# Fitting a two-helix minibinder to ribosomal protein bS6

A lone tryptophan sits on a strand of bS6, a protein of the bacterial small ribosomal subunit, here from Pseudomonadota. The site around it mixes nonpolar side chains with several arginines.

Target sequence: MRHYEIVFLVHPDQSEQVPAMIERYRSSIEGADGKIHRLEDWGRRQLAYQINKVHKAHYVLMNIECGQETLDEIENAFRFNDAVIRHLTIRRDEAVTEPSPLAKSKEEREERSERRPPASSESESQESADEDEAESDDAEG

Starting minibinder, 65 residues: PSLPEMLEQLRSMIMILSYMTKSFVESASDGGFDSREAEIRSGEFVIREAEDVIEYAKQVVKAMQ

In silico complex, binder last:
């Protein structure tokens, strides 16, 4: 069992699938007794190229603790999924749980950045990963 | 986009490049790659991110003129 840091880029046409992809990877990791120590959705960012091609990609960062079999499953999923444009996998010596510098620059957009519920809301589980977490909804701040 | 928005995006791109470059260098120093191929692909990833930063910075400079 080892710690890994993964960044993967998803094609903008498939950006709506990112929450479902994350849940699939979470199920594989936690189903095999692994853990996700940090998960940050960096959102869509532009990839500027000099040839006047402006492309975007949806960036996701996750720091996981898993065995080799689970890592192989995830990397195979990247290889078979044409929506994943690039990915970077790095082994770490320990869990990384501190928010990245990029979490602060994105916190006001997707992550209900205006809402800070008390501890009670964080101790209760969100029954479905997508609807409640995607919007929780309506972004009241 | 407005110039302030372009500057903020450039800052974000630089932060991503800096973070990934640091991670890459630390892993290359500590043998944190499963293979030589994985190491090379990770370096190519960093190179492409850097190329994006350079090209966007040129656009920002043009917008300032």
């Amino acid at each position: 069992m080892r710690h890994y840091e993964i960044v993967f880029l998803v094609h903008p046409d498939q950006s709506e699938q990112v929450p479902a992809m994350i849940e699939r990877y979470r199920s594989s990791i936690e189903g095999a007794d692994g853990k996700i120590h940090r998960l940050e959705d960096w959102g869509r960012r532009q990839l500027a190229y000099q040839i006047n091609k402006v492309h975007k990609a949806h960036y996701v960062l996750m720091n996981i603790e898993c065995g080799q079999e689970t890592l192989d499953e995830i990397e195979n999923a990247f290889r078979f999924n044409d929506a994943v444009i690039r990915h970077l996998t790095i082994r770490r010596d320990e869990a990384v749980t501190e928010p990245s510098p990029l979490a602060k620059s994105k916190e006001e957009r997707e992550e209900r950045s205006e809402r800070r519920p008390p501890a009670s809301s964080e101790s209760e589980s969100q029954e479905s990963a997508d609807e409640d977490e995607a919007e929780s909804d309506d972004a009241e701040g | 986009p407005s110039l302030p928005e372009m500057l903020e995006q450039l800052r974000s791109m630089i932060m991503i490049l800096s973070y990934m470059t640091k991670s890459f260098v630390e892993s290359a120093s500590d043998g944190g790659f499963d293979s030589r191929e994985a190491e090379i692909r990770s370096g190519e990833f960093v190179i492409r991110e850097a190329e994006d930063v350079i090209e966007y910075a040129k656009q920002v400079v043009k917008a300032m003129q």

All structures and binding effects here come from computation, and none has been measured. Each round tests a variant against the parent sequence, the best design up to that point.

## Round 1: M15W and E55I

Does the binder hold bS6 more tightly with M15W and E55I?

Prediction: No, binding is essentially unchanged.

In the parent sequence, Met15 on helix 1 rests against the target's Pro101 and Leu102, while Glu55 on helix 2 grazes the target's Ala48 and Tyr49. The variant cannot be placed reliably, so its contacts offer no explanation. Neither substitution is kept.

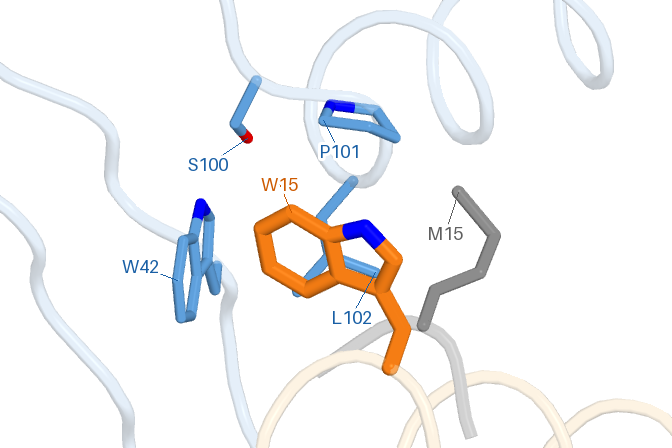
M15W, with the old side chain in gray, the new one in orange, and target residues Trp42, Ser100, Pro101 and Leu102 in blue. In every panel, a dashed line is a polar contact in that particular model; the text goes by what most predictions agree on, which may be fewer bonds.

## Round 2: Q9D

Would you expect Q9D to loosen the binder's hold?

Prediction: No, it tightens it.

This helix 1 position touches the target's Gln46 as either glutamine or aspartate. The binder's Met13 now joins it there, while the binder's Tyr56 leaves target Ala48. A shorter, negative side chain may suit this arginine-rich region, though no new salt bridge appears. Q9D carries forward.

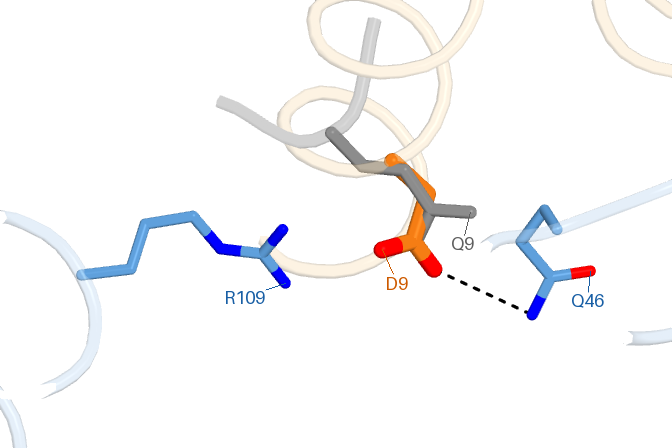
Q9D with the target's Gln46 and Arg109.

## Round 3: S12E and M20V

What's the binding verdict on S12E with M20V?

Prediction: Favorable, with much stronger binding.

On helix 1, the binder's Ser12 hydrogen-bonds to target Arg45. Glutamate adds reach and charge, forming salt bridges with the target's Arg45 and Arg109 and a hydrogen bond with its Ser105.

Along the same helix, replacing Met20 with valine shifts that contact from target Val7 to Leu88, and the binder's Phe45 picks up Val7. Charge pairing is a plausible source of the gain, but the substitutions arrive together and share the credit. Both are kept.

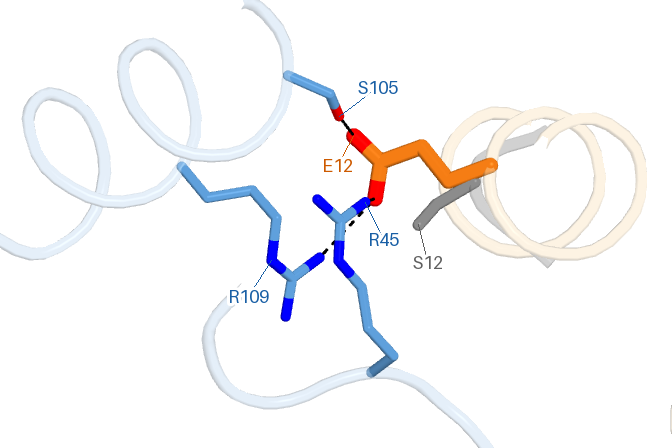
S12E with the target's Arg45, Ser105 and Arg109.

## Round 4: E5K and E12L

In short, what effect should E5K and E12L have?

Prediction: They are expected to diminish binding.

Leucine at binder position 12 only brushes the target's Arg45, Leu102 and Ser105, and it cannot form glutamate's salt bridges. Binder position 5 has no lasting contact either way. The lost charge pairing is the likelier cause, although E5K may contribute. The parent sequence stands.

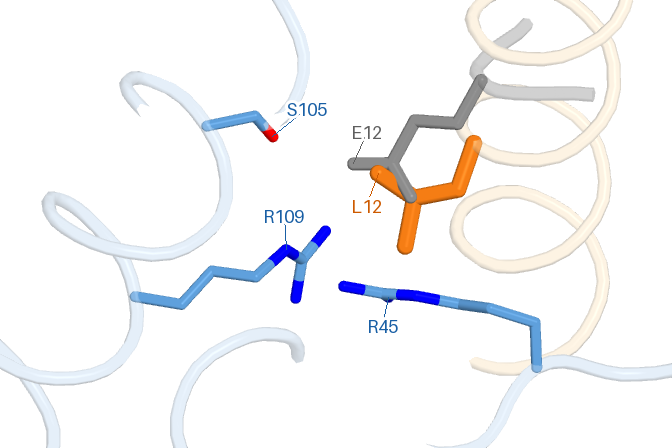
E12L with the target's Arg45, Ser105 and Arg109.

## Round 5: R48A and E49L

Is R48A with E49L better, worse or a tie?

Prediction: Far worse.

On helix 2, the binder's Glu49 hydrogen-bonds to target Tyr59 and forms a salt bridge with target Arg86, against which the binder's Arg48 also lies. Alanine and leucine leave only glancing contacts. Removing this polar network probably hurts, though the two effects cannot be separated. Both substitutions are dropped.

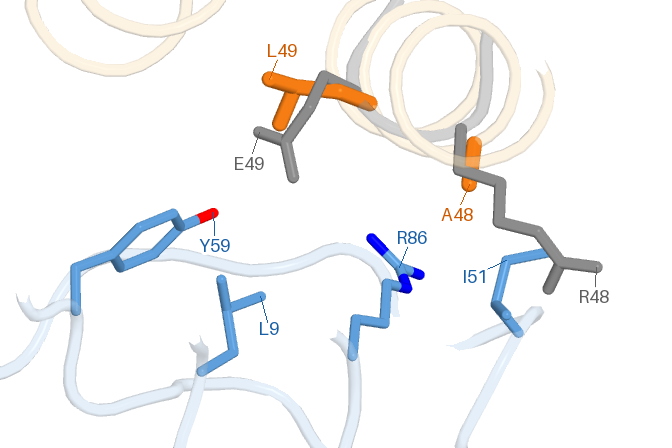
R48A and E49L with the target's Leu9, Ile51, Tyr59 and Arg86.

## Round 6: M13E

Does the M13E variant bind more tightly than the parent sequence?

Prediction: No, binding is weaker.

Met13 on binder helix 1 leans on target Gln46, whereas glutamate pairs with target Lys56. Helix 2 also loses a hydrogen bond to the target's Ala48 backbone and a contact with its Tyr49. The new salt bridge apparently fails to repay these losses, and Met13 stays.

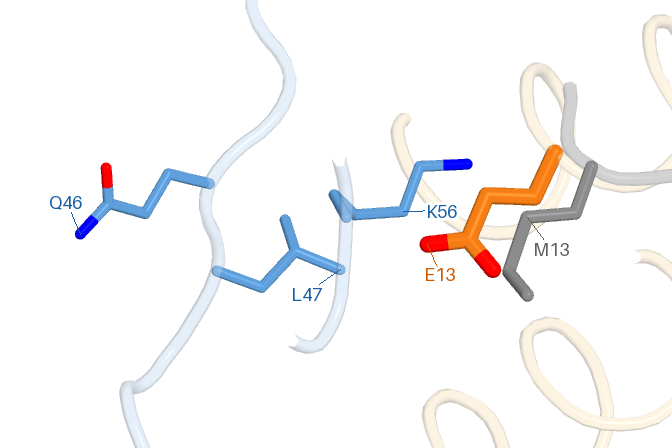
M13E with the target's Gln46, Leu47 and Lys56.

## Round 7: E5D and D52P

Would you expect E5D and D52P to loosen the hold?

Prediction: Yes, it loosens.

Asp52 on binder helix 2 hydrogen-bonds to the target's Ala48 backbone and pairs with its Arg86. Proline keeps the packing against target Leu47 and Ala48 but loses both polar links, and it may strain the helix. The binder's new Asp5 only skims target Arg112, making proline the likelier culprit. Neither is kept.

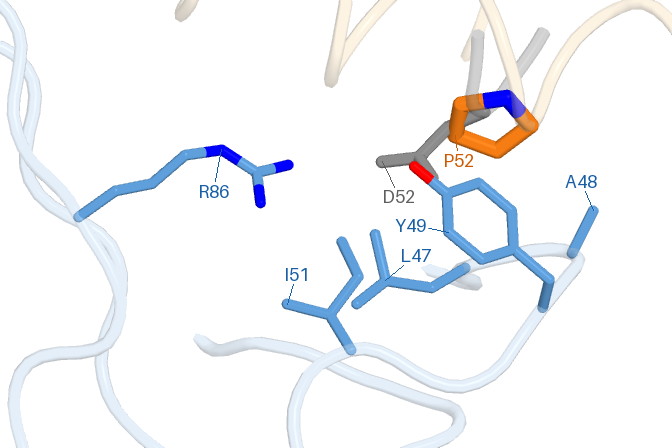
D52P with the target's Leu47, Ala48, Tyr49, Ile51 and Arg86.

## Round 8: S2T and E26D

What's the verdict on S2T with E26D?

Prediction: Indifferent, with no real change in binding.

Binder position 2, ahead of helix 1, has no stable target contact in either form. Shortening the binder's Glu26 to aspartate removes a salt bridge with target Arg92, so the tie suggests that this bridge contributes little. The parent sequence is unchanged.

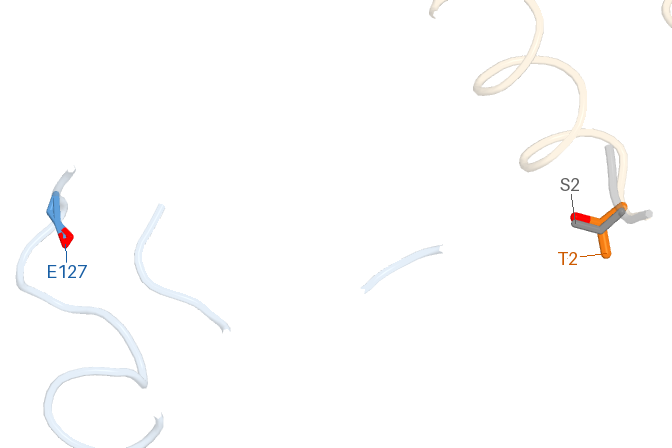
S2T with the target's Glu127.

## Round 9: R48E and E49P

What is the expected effect of R48E and E49P?

Prediction: They should greatly diminish binding.

The binder's new Glu48 forms a salt bridge with target Arg86, but proline at position 49 gives up the links to target Tyr59 and Arg86. The binder's loop also loses its backbone hydrogen bonds to target Arg91.

Proline lacks the backbone NH that a helix relies on, so distortion may add to the damage. As in round 5, losing Glu49 is a suspect, but it is not tested alone. Both substitutions are discarded.

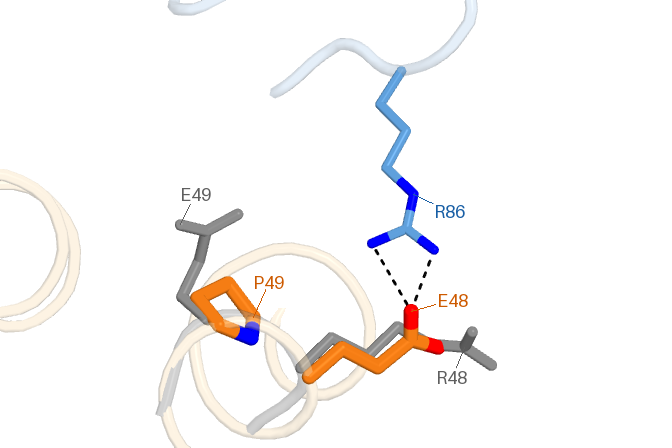
R48E and E49P with the target's Arg86, the old binder overlaid on the new pose.

## Round 10: G32I

Better, worse or tie: where does G32I land?

Prediction: Better.

Gly32, in the loop between the binder's helices, makes a backbone-to-backbone hydrogen bond with target Arg91. Isoleucine instead lays a side chain against the target's Arg91 and Asp93. The binder's Gly31 also loses its bond to Arg91, while its Asp34 gains packing and a hydrogen bond with target Tyr4. The added contact surface seems to outweigh the lost bonds, and G32I carries forward.

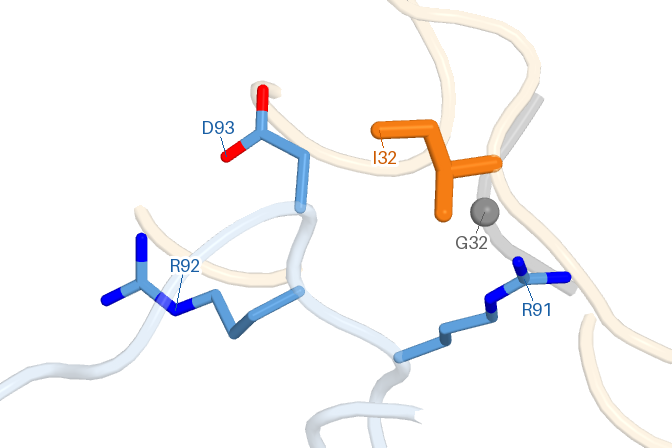
G32I with the target's Arg91, Arg92 and Asp93.

## Round 11: Q59E

Does Q59E make the binder grip more tightly?

Prediction: No, binding is about the same.

Gln59, late in binder helix 2, touches target Tyr49, while glutamate finds no steady partner. The binder's Ser23 also loses a hydrogen bond to target Arg92. Both contacts appear peripheral, and the substitution is not kept.

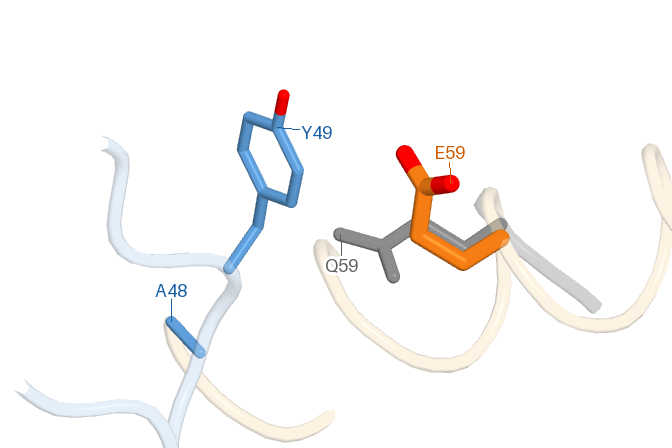
Q59E with the target's Ala48 and Tyr49.

## Round 12: I16S

Would you expect I16S to loosen the hold on bS6?

Prediction: Yes, it loosens greatly.

Ile16 on binder helix 1 nestles among the target's Trp42, Arg45, Tyr59 and Leu102. Serine reaches only Trp42, and the binder's neighboring Met15 loses target Pro101. A small polar side chain probably leaves this largely nonpolar pocket underfilled. Ile16 stays.

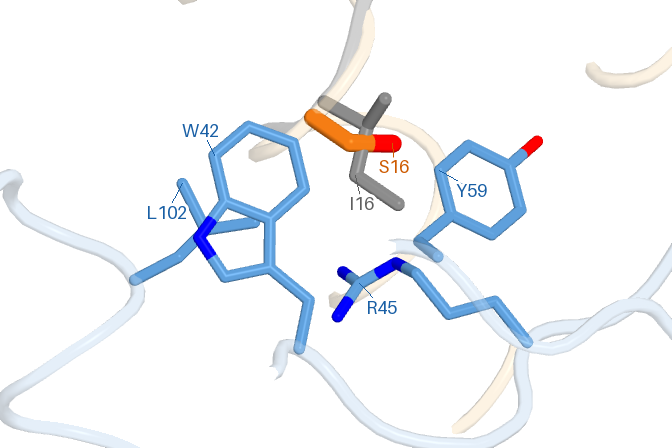
I16S with the target's Trp42, Arg45, Tyr59 and Leu102.

## Round 13: E55D

What's the binding verdict on E55D?

Prediction: Indifferent, with no real change.

Both acids at this helix 2 position lie against target Ala48, so the extra carbon of glutamate seems unimportant. The bond from binder Ser23 to target Arg92 again disappears without evident cost. The parent sequence keeps Glu55.

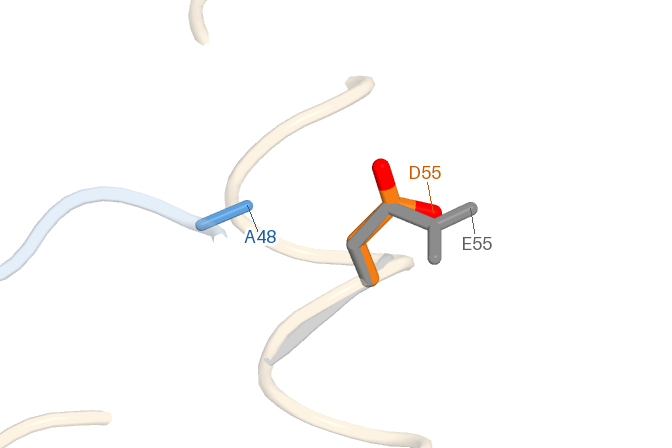
E55D with the target's Ala48, the old binder overlaid on the new pose.

## Round 14: I16E

Briefly, what should I16E do to binding?

Prediction: It is expected to diminish binding sharply.

Glutamate still touches the target's Arg45, Tyr59 and Leu102, and even forms a salt bridge with Arg45, but it loses isoleucine's contact with Trp42. Stripping water from a charged group to fit this pocket probably costs more than the bridge returns. The substitution is dropped.

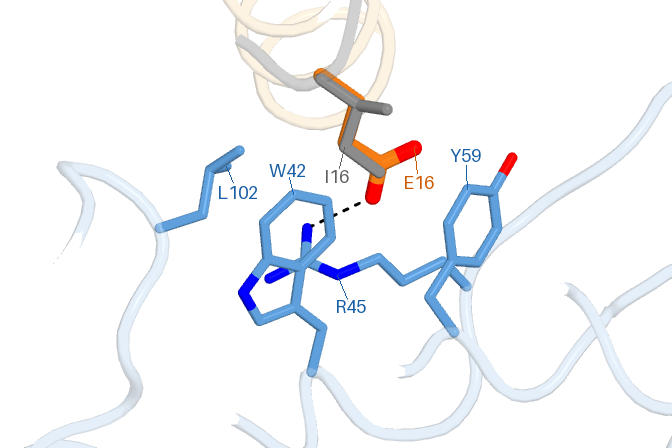
I16E with the target's Trp42, Arg45, Tyr59 and Leu102.

## Round 15: S42A and D52N

How would you tag S42A with D52N: better, worse or tie?

Prediction: Better.

Both sit on binder helix 2. Alanine at position 42 gives up serine's hydrogen bond to the target's Thr89 backbone for light contact with target Leu88, Thr89 and Ile90.

Asparagine at position 52 loses the salt bridge with target Arg86 but stays against Leu47, and it hydrogen-bonds to the Ala48 backbone and the target's own Asn52. The binder's Glu55 shifts from target Ala48 to Ile51. An amide can both donate and accept hydrogen bonds, and alanine favors helices, so either substitution could help. Both carry forward.

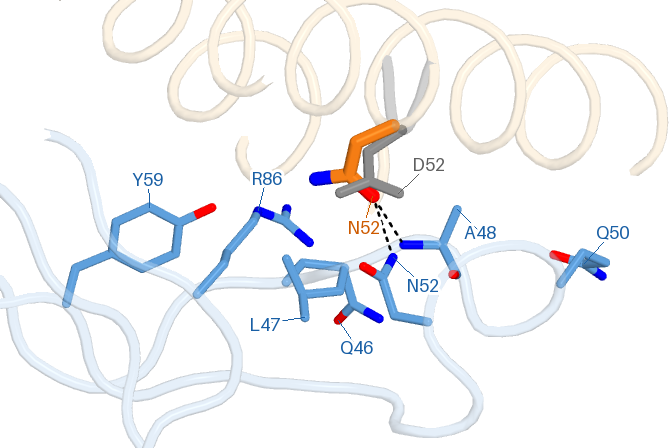
D52N with the target's Leu47, Ala48, Asn52, Arg86 and nearby residues.

## Round 16: I16E and E51V

Does pairing I16E with E51V give tighter binding than the parent sequence?

Prediction: No, binding is weaker.

The binder's Glu16 touches target Trp42, Tyr59 and Leu102 but loses Arg45, and its Glu12 trades the Arg45 salt bridge for a backbone hydrogen bond. On helix 2, binder position 51 merely swaps a faint contact with target Ile51 for one with Tyr49. Given round 14, charge in the pocket is the likely problem. Neither substitution is kept.

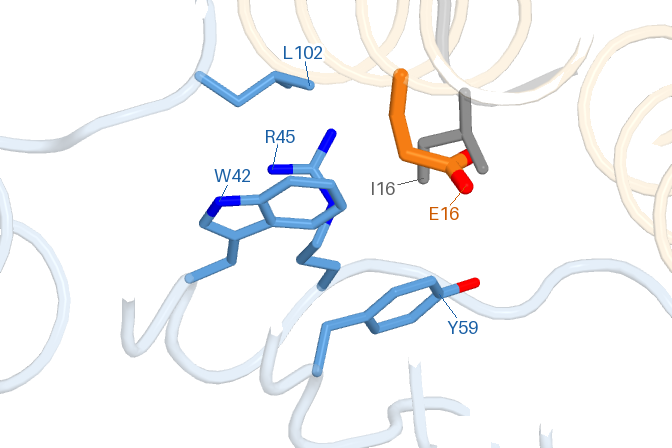
I16E among the target's Trp42, Arg45, Tyr59 and Leu102.

## What bS6 wants from a binder

The best design in the series comes from round 15 and carries Q9D, S12E, M20V, G32I, S42A and D52N. It is predicted to bind far better than the start, with a confidently modelled interface.

Final sequence: PSLPEMLEDLREMIMILSYVTKSFVESASDGIFDSREAEIRAGEFVIREAENVIEYAKQVVKAMQ

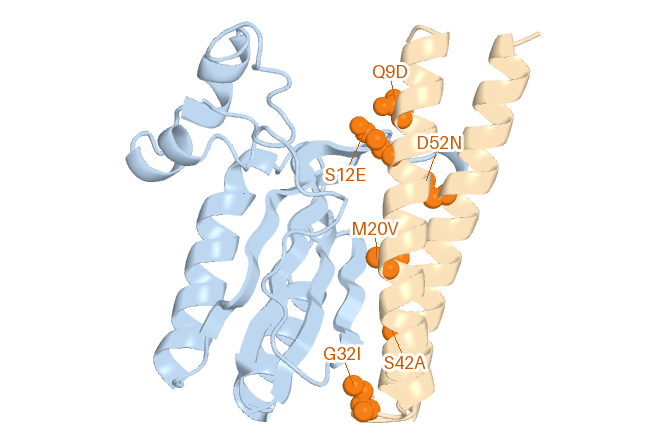
The final complex, with the target in pale blue, the binder in pale orange and side chains that differ from the start as orange spheres.

On binder helix 1, the predictions favor a substantial nonpolar side chain at position 16, where isoleucine fills the pocket beside target Trp42. Around it they favor Asp9 and Met13 against target Gln46, and Glu12 facing target Arg45, introduced together with Val20. The binder's Tyr19 hydrogen-bonds to target Glu5 and Arg38, though no round tests it.

In the binder's loop, they prefer isoleucine to glycine at position 32. On helix 2, they favor keeping Arg48 and Glu49 at the target's Arg86 and Tyr59 patch, along with the pair of small Ala42 and neutral, polar Asn52. The binder's Phe45, also untested, covers target Leu9 and Leu88.

The predictions disfavor serine or glutamate at binder position 16, glutamate at 13, and variants that remove Glu12 or Glu49 or put proline in helix 2. Despite the site's many arginines, a new salt bridge is a poor predicted trade when it displaces good nonpolar packing.